Side-chain swaps in a nanobody against a Pedobacter carboxypeptidase family protein

The target was a carboxypeptidase family protein from Pedobacter, possibly a single domain of it.

Target sequence: MKTLKTTIAGLTVISLTLFAFTQIKKGGIRGRITPVEGVQEIQVISGKDTLRLAAGNGNFQFNNLKAGTYKVWIKTNLPYKEYTLQEVPVIDSATTDIGQIKLLQN

Starting nanobody, numbered sequentially rather than by an antibody scheme: EVQLVESGGGLVQAGGSLRLSCAASGFTFSSYGMGWYRQAPGKQRVVVASIGFPYIIIYSNSVKGRFTISRDNAKNTVYLQMNSLKPEDTAVYYCAKGKGGRGGDGVEDMDYWGQGTQVTVSS

Here is the predicted structure of the unmutated complex.
Amino acid sequence: MKTLKTTIAGLTVISLTLFAFTQIKKGGIRGRITPVEGVQEIQVISGKDTLRLAAGNGNFQFNNLKAGTYKVWIKTNLPYKEYTLQEVPVIDSATTDIGQIKLLQN
Amino acid sequence: EVQLVESGGGLVQAGGSLRLSCAASGFTFSSYGMGWYRQAPGKQRVVVASIGFPYIIIYSNSVKGRFTISRDNAKNTVYLQMNSLKPEDTAVYYCAKGKGGRGGDGVEDMDYWGQGTQVTVSS
Repeated sequence: MKTLKTTIAGLTVISLTLFAFTQIKKGGIRGRITPVEGVQEIQVISGKDTLRLAAGNGNFQFNNLKAGTYKVWIKTNLPYKEYTLQEVPVIDSATTDIGQIKLLQN
Repeated sequence: EVQLVESGGGLVQAGGSLRLSCAASGFTFSSYGMGWYRQAPGKQRVVVASIGFPYIIIYSNSVKGRFTISRDNAKNTVYLQMNSLKPEDTAVYYCAKGKGGRGGDGVEDMDYWGQGTQVTVSS
């Protein structure tokens, strides 16, 4: 009984520390794009990984991004020019705000 | 010589507010990202907020919505407005200068640090 209780308590402690260790929180990118009708798609790209969002109401947020450096690419509807922001940093447990992007026309 | 001098720390009750200031000298202030970092006893120094060129701002998720970083390039000063303070915000707060125009990606992206200012939030 004491040996079994000690084993269970030991396994519980180890399991809790393993769960806490595996819950490393990731980062995010957010911003606002105007006008909304100019936005076709928003992409964030790091190496081979690409994440996509539709325009929505012009506010966007990517969550659960691994720490690293990203490219933000705003694909646009005519007559608006596409917009790219290079070297956007993402840090664990933090959100990178790239501010308001006002789309320009050709 | 680069100098960063923090001020505005102190003792405050939970739910209160403080405004930290960091006066910078010895470099072209407007050309560099700036940040606020904090270190609680026995813990590593971590980002609180950073503000870079052109418009990139980073907030730790633990302070997002409560803290606001800003800068006044005419006064060579970066600020941290801290609202709705919690005991967990207790730490030494450091101002830091980035190596380049973007704000800090982490501690290693900063080349100069202030001496720090203590913020203590009582329950």

All structures and binding effects described here were computed, not measured.

The first mutant, I58A, lowered predicted affinity. This swap cut a branched hydrophobic side chain in the binder's CDR2 down to a methyl group. Neither version could be placed reliably on the target, so no contact explained the decline. The starting nanobody remained the baseline, the best design so far and the parent of the next mutant.

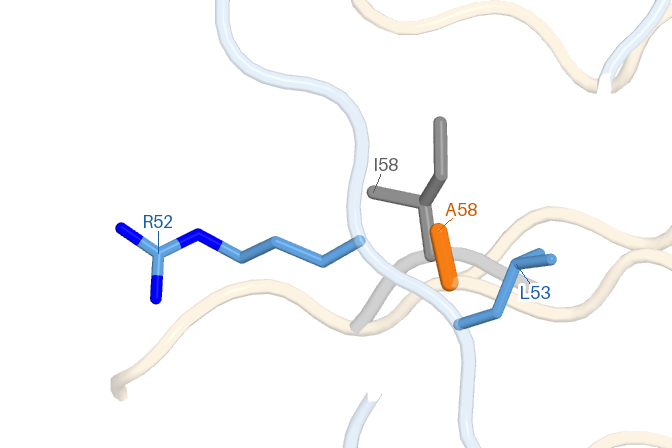
I58A near target Arg52 and Leu53, with the old binder laid onto the new pose, the old side chain in gray, the new one in orange and target residues in blue. Each close-up shows one of several predicted models, with close polar atoms joined by dashes; some don't hold up in repeat predictions, and the text doesn't count them.

With I57K, one position earlier in CDR2, predicted affinity rose sharply. The nanobody now took up a well-defined position, with its Lys57 making a backbone-to-backbone hydrogen bond to Asp97 in a target strand. That bond does not require lysine, but a positive side chain near the acidic aspartate may have helped settle the pairing. This mutant became the baseline.

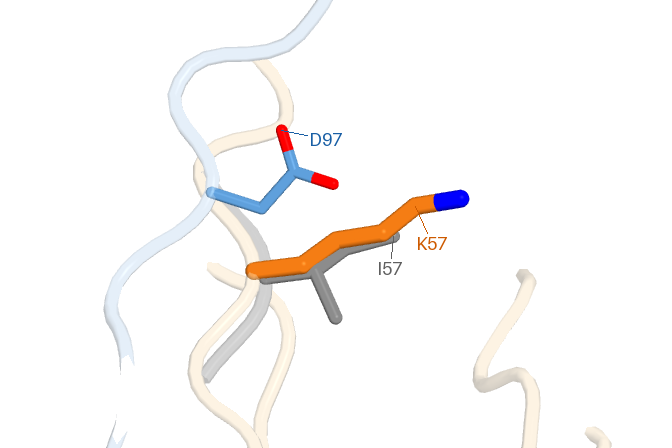
The I57K swap beside target Asp97.

Next came I58V+Y59W, and computed binding went down steeply. In the baseline, binder Ile58 rested against target Pro89, Ile91 and Thr96, while the backbone of binder Tyr59 bonded to that of target Thr95. The mutant had no dependable placement. A shorter valine may have underfilled the patch, or tryptophan may have crowded the strand, but the two effects could not be separated.

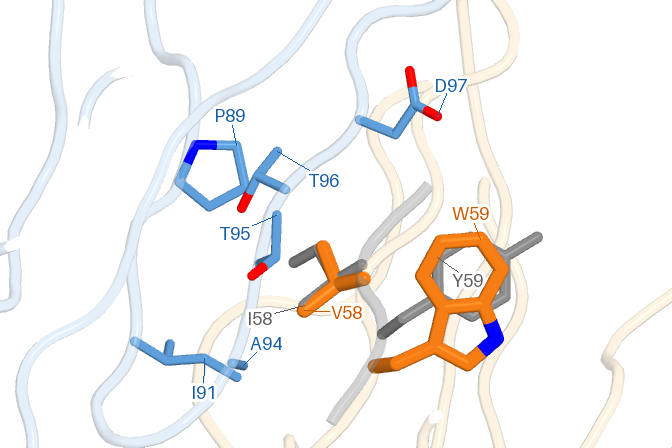
I58V+Y59W with target Pro89, Ile91 and Ala94 through Asp97.

Predicted affinity fell a long way with I56Q+I58L. Binder Ile56 had only grazed target Leu85, Thr96 and Asp97, whereas Ile58 had been packed against the target, and after the swaps the binding mode became uncertain. Leucine is about as hydrophobic as isoleucine but branches differently, so shape may have mattered, although the polar glutamine could also have been responsible.

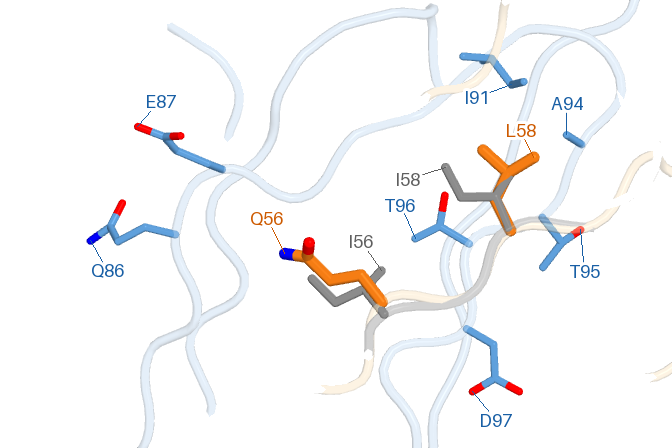
I56Q+I58L laid onto the earlier pose, near target Gln86, Glu87, Ile91 and Ala94 through Asp97.

In CDR3, G103V+D105L raised predicted affinity. Binder Gly103 had made no lasting contact, while Val103 leaned on target Pro89. Binder Asp105 had lain against target Ile91, and Leu105 reached both Ile91 and Pro89, though binder Ile58 lost its own contact with the proline. Covering these nonpolar residues with hydrocarbon probably suited them better than a gap and a charge. Both swaps were carried into the baseline.

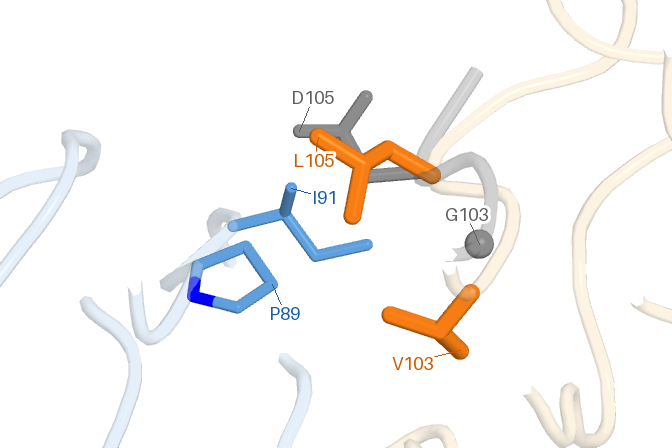
G103V+D105L with target Pro89 and Ile91.

The mutant K57R+Y59L sent computed binding far below this new baseline. Both backbone hydrogen bonds, to target Asp97 and Thr95, survived. Binder Val47 even gained a contact with target Ile91, and binder Ile58 regained target Pro89. The contacts did not explain the loss, a reminder that touching more of a target need not improve a design.

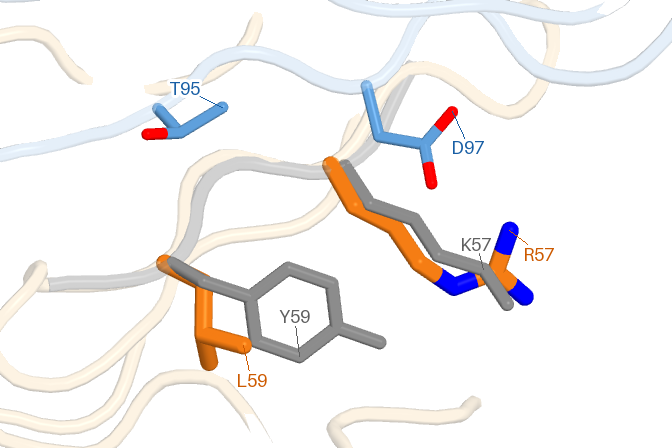
K57R+Y59L alongside target Thr95 and Asp97.

Y55K+V103Y left predicted affinity about level. In CDR2, Lys55 only brushed target Asp97, as Tyr55 had. In CDR3, the larger Tyr103 covered target Glu87 as well as Pro89. Elsewhere, binder Ile56 gained packing against target Ile98, and framework Asn61 gained a hydrogen bond to the backbone of target Ser93. However, binder Arg102 lost its salt bridge to Glu87, and binder Leu105 left target Pro89 and Ile91. Gains and losses seemed to cancel, and the baseline was kept.

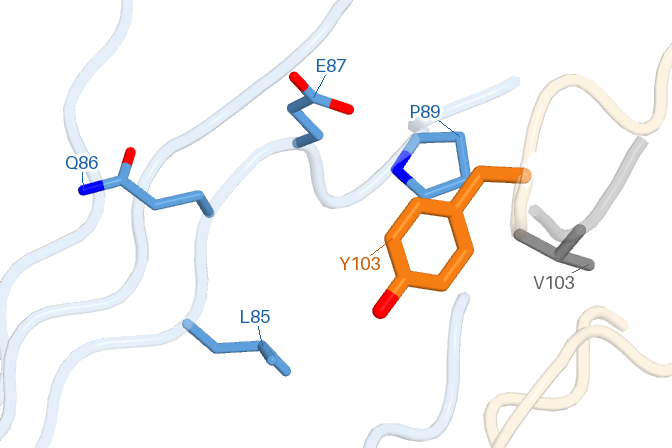
V103Y near target Leu85, Gln86, Glu87 and Pro89, with the old binder laid onto the new pose.

Computed binding went down with I56R+Y59I. Where binder Ile56 had skimmed target Thr96 and Asp97, the longer Arg56 lay against target Leu85 and hydrogen-bonded to the backbone of Gln86. Binder Ile59 kept the backbone bond to target Thr95. These contacts gave no evident reason for the drop, and neither swap was retained.

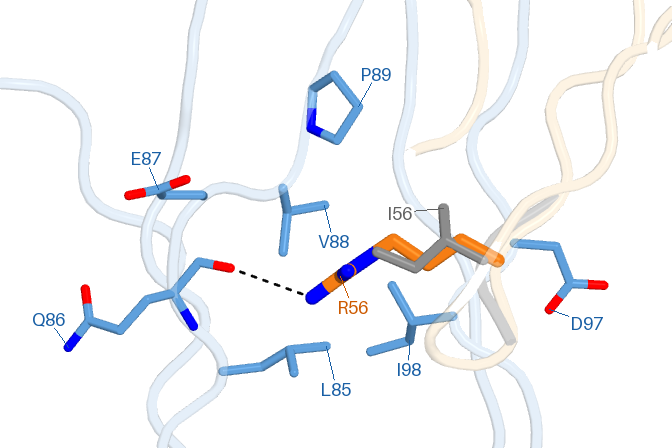
I56R among target Leu85 through Pro89, Asp97 and Ile98.

The single CDR3 swap R102G caused a large fall in predicted affinity. Binder Arg102 had formed a salt bridge with Glu87 in a target loop, and with glycine there the complex could no longer be modelled with confidence. Losing the charge pair was the simplest explanation, though glycine may also have loosened CDR3.

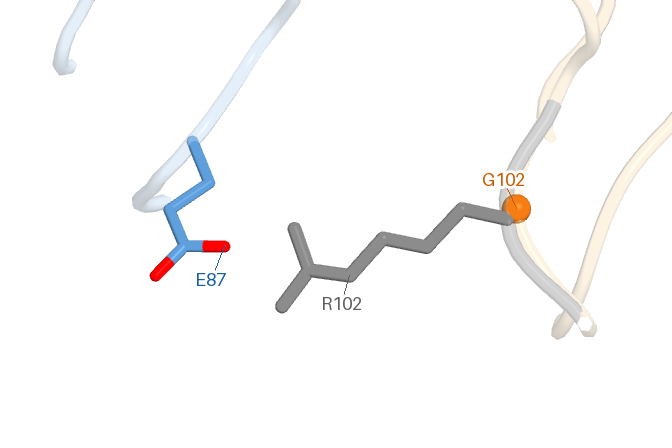
R102G laid onto the earlier pose, beside target Glu87.

Back in CDR2, I58W drove computed binding sharply down. Binder Ile58 had fitted against target Ile91 and Thr96, but the tryptophan mutant found no settled position. Because residue 58 sat between two binder residues that bonded to the target's backbone, a bulky ring there may have pushed the chains apart.

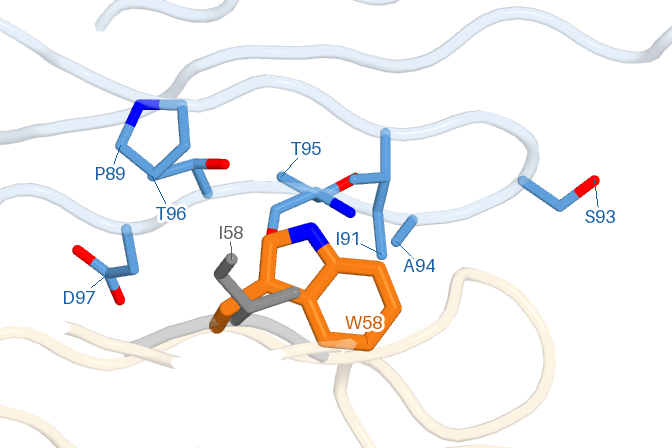
I58W laid onto the earlier pose, with target Pro89, Ile91 and Ser93 through Asp97.

For I58Y+Y59H, predicted affinity fell heavily. No reliable arrangement replaced the packing of binder Ile58 on target Ile91 and Thr96, or the backbone bond from binder Tyr59 to target Thr95. This was consistent with an aromatic ring fitting poorly at position 58, although the histidine could have contributed.

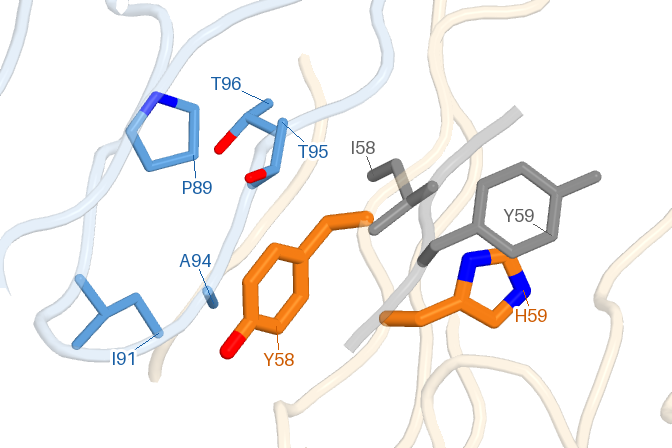
I58Y+Y59H near target Pro89, Ile91 and Ala94 through Thr96.

K57N+Y59T brought computed binding down by a wide margin. Binder Asn57 and Thr59 still paired with the backbones of target Asp97 and Thr95, so the contacts alone did not account for it. Removing the positive charge near Asp97 was one possible cost, and removing the tyrosine ring was another.

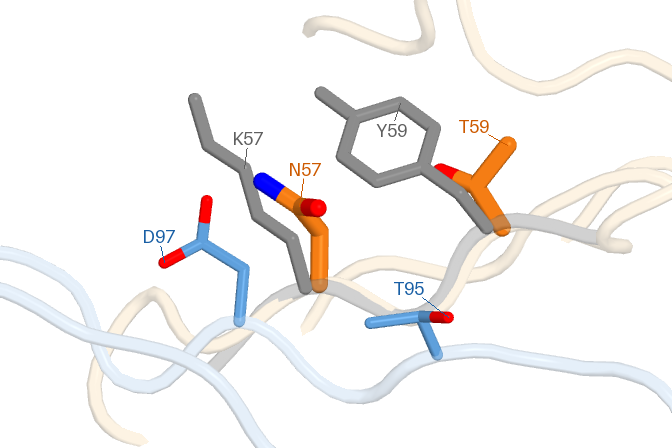
K57N+Y59T next to target Thr95 and Asp97.

When K57F+L105I changed CDR2 and CDR3 together, predicted affinity dropped steeply. Binder Phe57 preserved the backbone bond to target Asp97, Ile105 covered target Pro89 and Ile91 as leucine had, and binder Val47 gained a contact with Ile91. No broken contact explained the result. Phenylalanine may have been a poor neighbor for the aspartate, or isoleucine may have fitted less snugly.

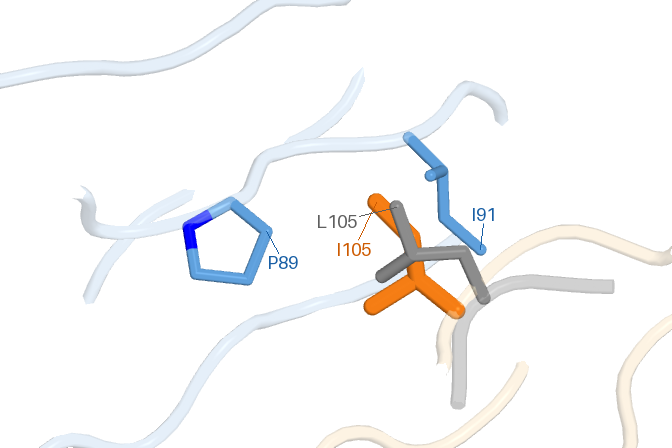
L105I against target Pro89 and Ile91.

On its own, I56R greatly reduced computed binding. Binder Ile56 had lightly touched target Thr96 and Asp97, and Arg56 merely grazed Asp97, without the contacts to target Leu85 and Gln86 seen in I56R+Y59I. That double mutant had lost less against the same baseline, suggesting that isoleucine at position 59 softened the cost of the arginine.

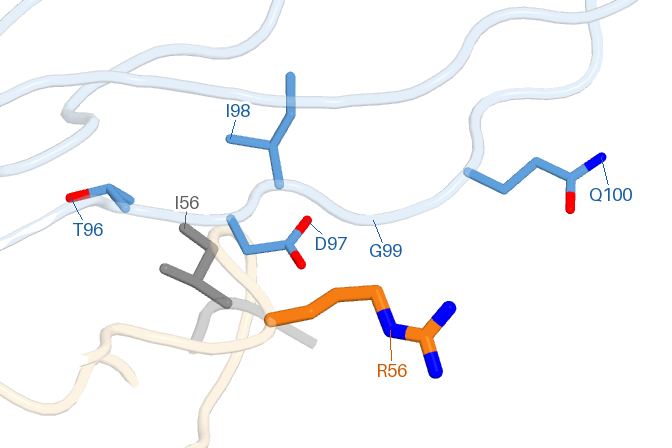
I56R with target Thr96 through Gln100.

Predicted affinity rose with P54N in CDR2. Neither the proline nor the asparagine made a persistent contact with the target, so direct interactions did not explain the gain. Proline restricts the backbone, and replacing it may have let the neighboring binder residues lie more comfortably along the target strand. The swap joined the baseline.

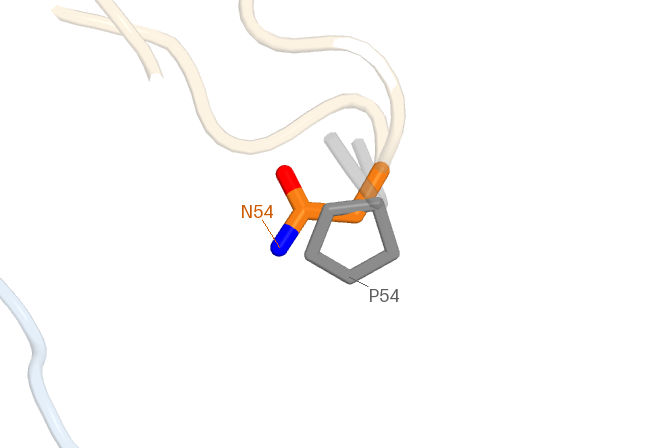
The P54N swap, with no target residue close enough to be drawn.

Against that baseline, I58Q took computed binding far down. Binder Gln58 kept isoleucine's contacts with target Ile91 and Thr96, added Ala94 and hydrogen-bonded to Thr96. Binder Ile56 also settled against target Leu85 and Ile98, but binder Leu105 lost target Ile91. The new hydrogen bond probably could not repay the cost of putting a polar amide against a nonpolar patch and disturbing the packing there.

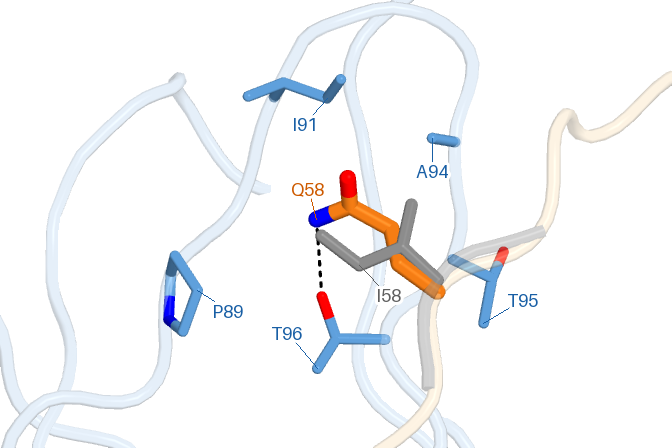
I58Q amid target Pro89, Ile91 and Ala94 through Thr96.

I58R+L105E produced a steep fall in predicted affinity. Between them, binder Ile58 and Leu105 had covered target Pro89, Ile91 and Thr96, and with both replaced by charged residues the nanobody lacked a convincing placement. Charges are costly to remove from water, and this largely nonpolar surface probably offered little in return.

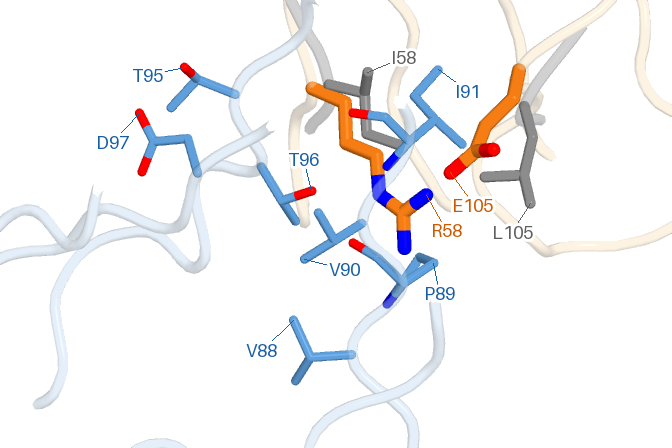
I58R+L105E laid onto the earlier pose, near target Val88 through Ile91 and Thr95 through Asp97.

With I56L+Y59R, computed binding went down a great deal. Binder Leu56 packed against target Thr96, where isoleucine had only brushed Leu85, Thr96, Asp97 and Ile98. Binder Arg59 kept the backbone bond to target Thr95, but framework Lys64 lost both its hydrogen bond and its packing with that threonine. The arginine may have repelled the lysine, although its effect was not isolated. The baseline stood.

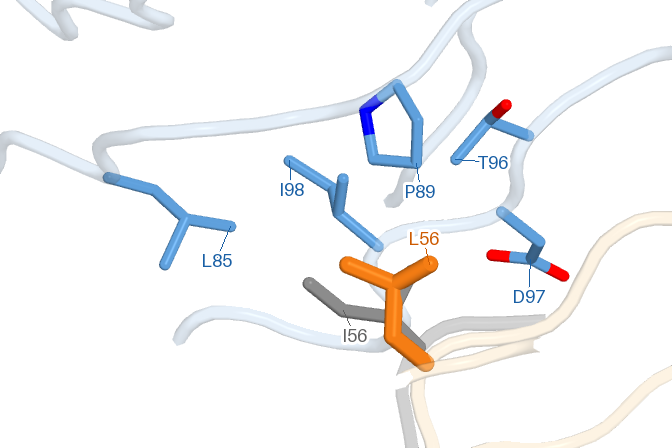
I56L with target Leu85, Pro89 and Thr96 through Ile98.

The best design overall was P54N+I57K+G103V+D105L, with a confidently modelled interface and far higher predicted affinity than the start.

Final nanobody: EVQLVESGGGLVQAGGSLRLSCAASGFTFSSYGMGWYRQAPGKQRVVVASIGFNYIKIYSNSVKGRFTISRDNAKNTVYLQMNSLKPEDTAVYYCAKGKGGRVGLGVEDMDYWGQGTQVTVSS

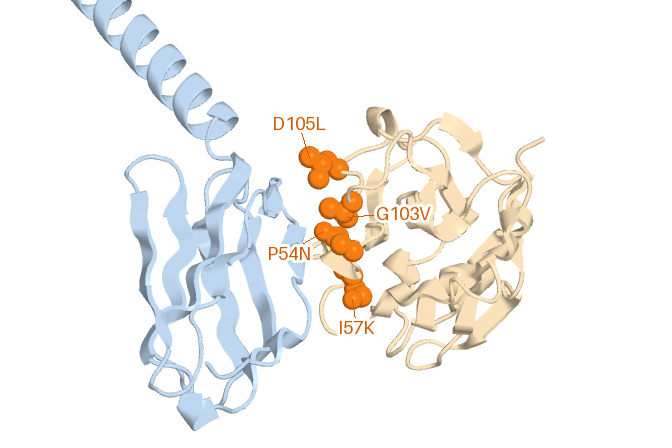
The whole final complex, with the target in pale blue, the binder in pale orange and side chains that differ from the start as orange spheres.

Against this target, the predictions favored a binder that paired its backbone with the stretch from Ser93 to Asp97. Binder Lys57, Tyr59 and Asn61 bonded to target Asp97, Thr95 and Ser93, respectively, while Asn61 and Lys64 made further hydrogen bonds to Thr95. Lysine was the preferred side chain at position 57, and charge alone may not have sufficed, since a double mutant carrying arginine fared badly. Tyrosine was the safest choice at position 59, though it was never swapped alone.

Beside that stretch, the predictions favored aliphatic side chains over target Pro89, Ile91 and Thr96, supplied by binder Ile58 and the jointly introduced Val103 and Leu105. They also favored binder Arg102 opposite target Glu87, asparagine over proline at position 54, and keeping isoleucine at position 56. The changes to avoid were shrinking, enlarging or adding polarity to binder Ile58, placing charges over the nonpolar patch, putting arginine at position 56 and removing it from position 102.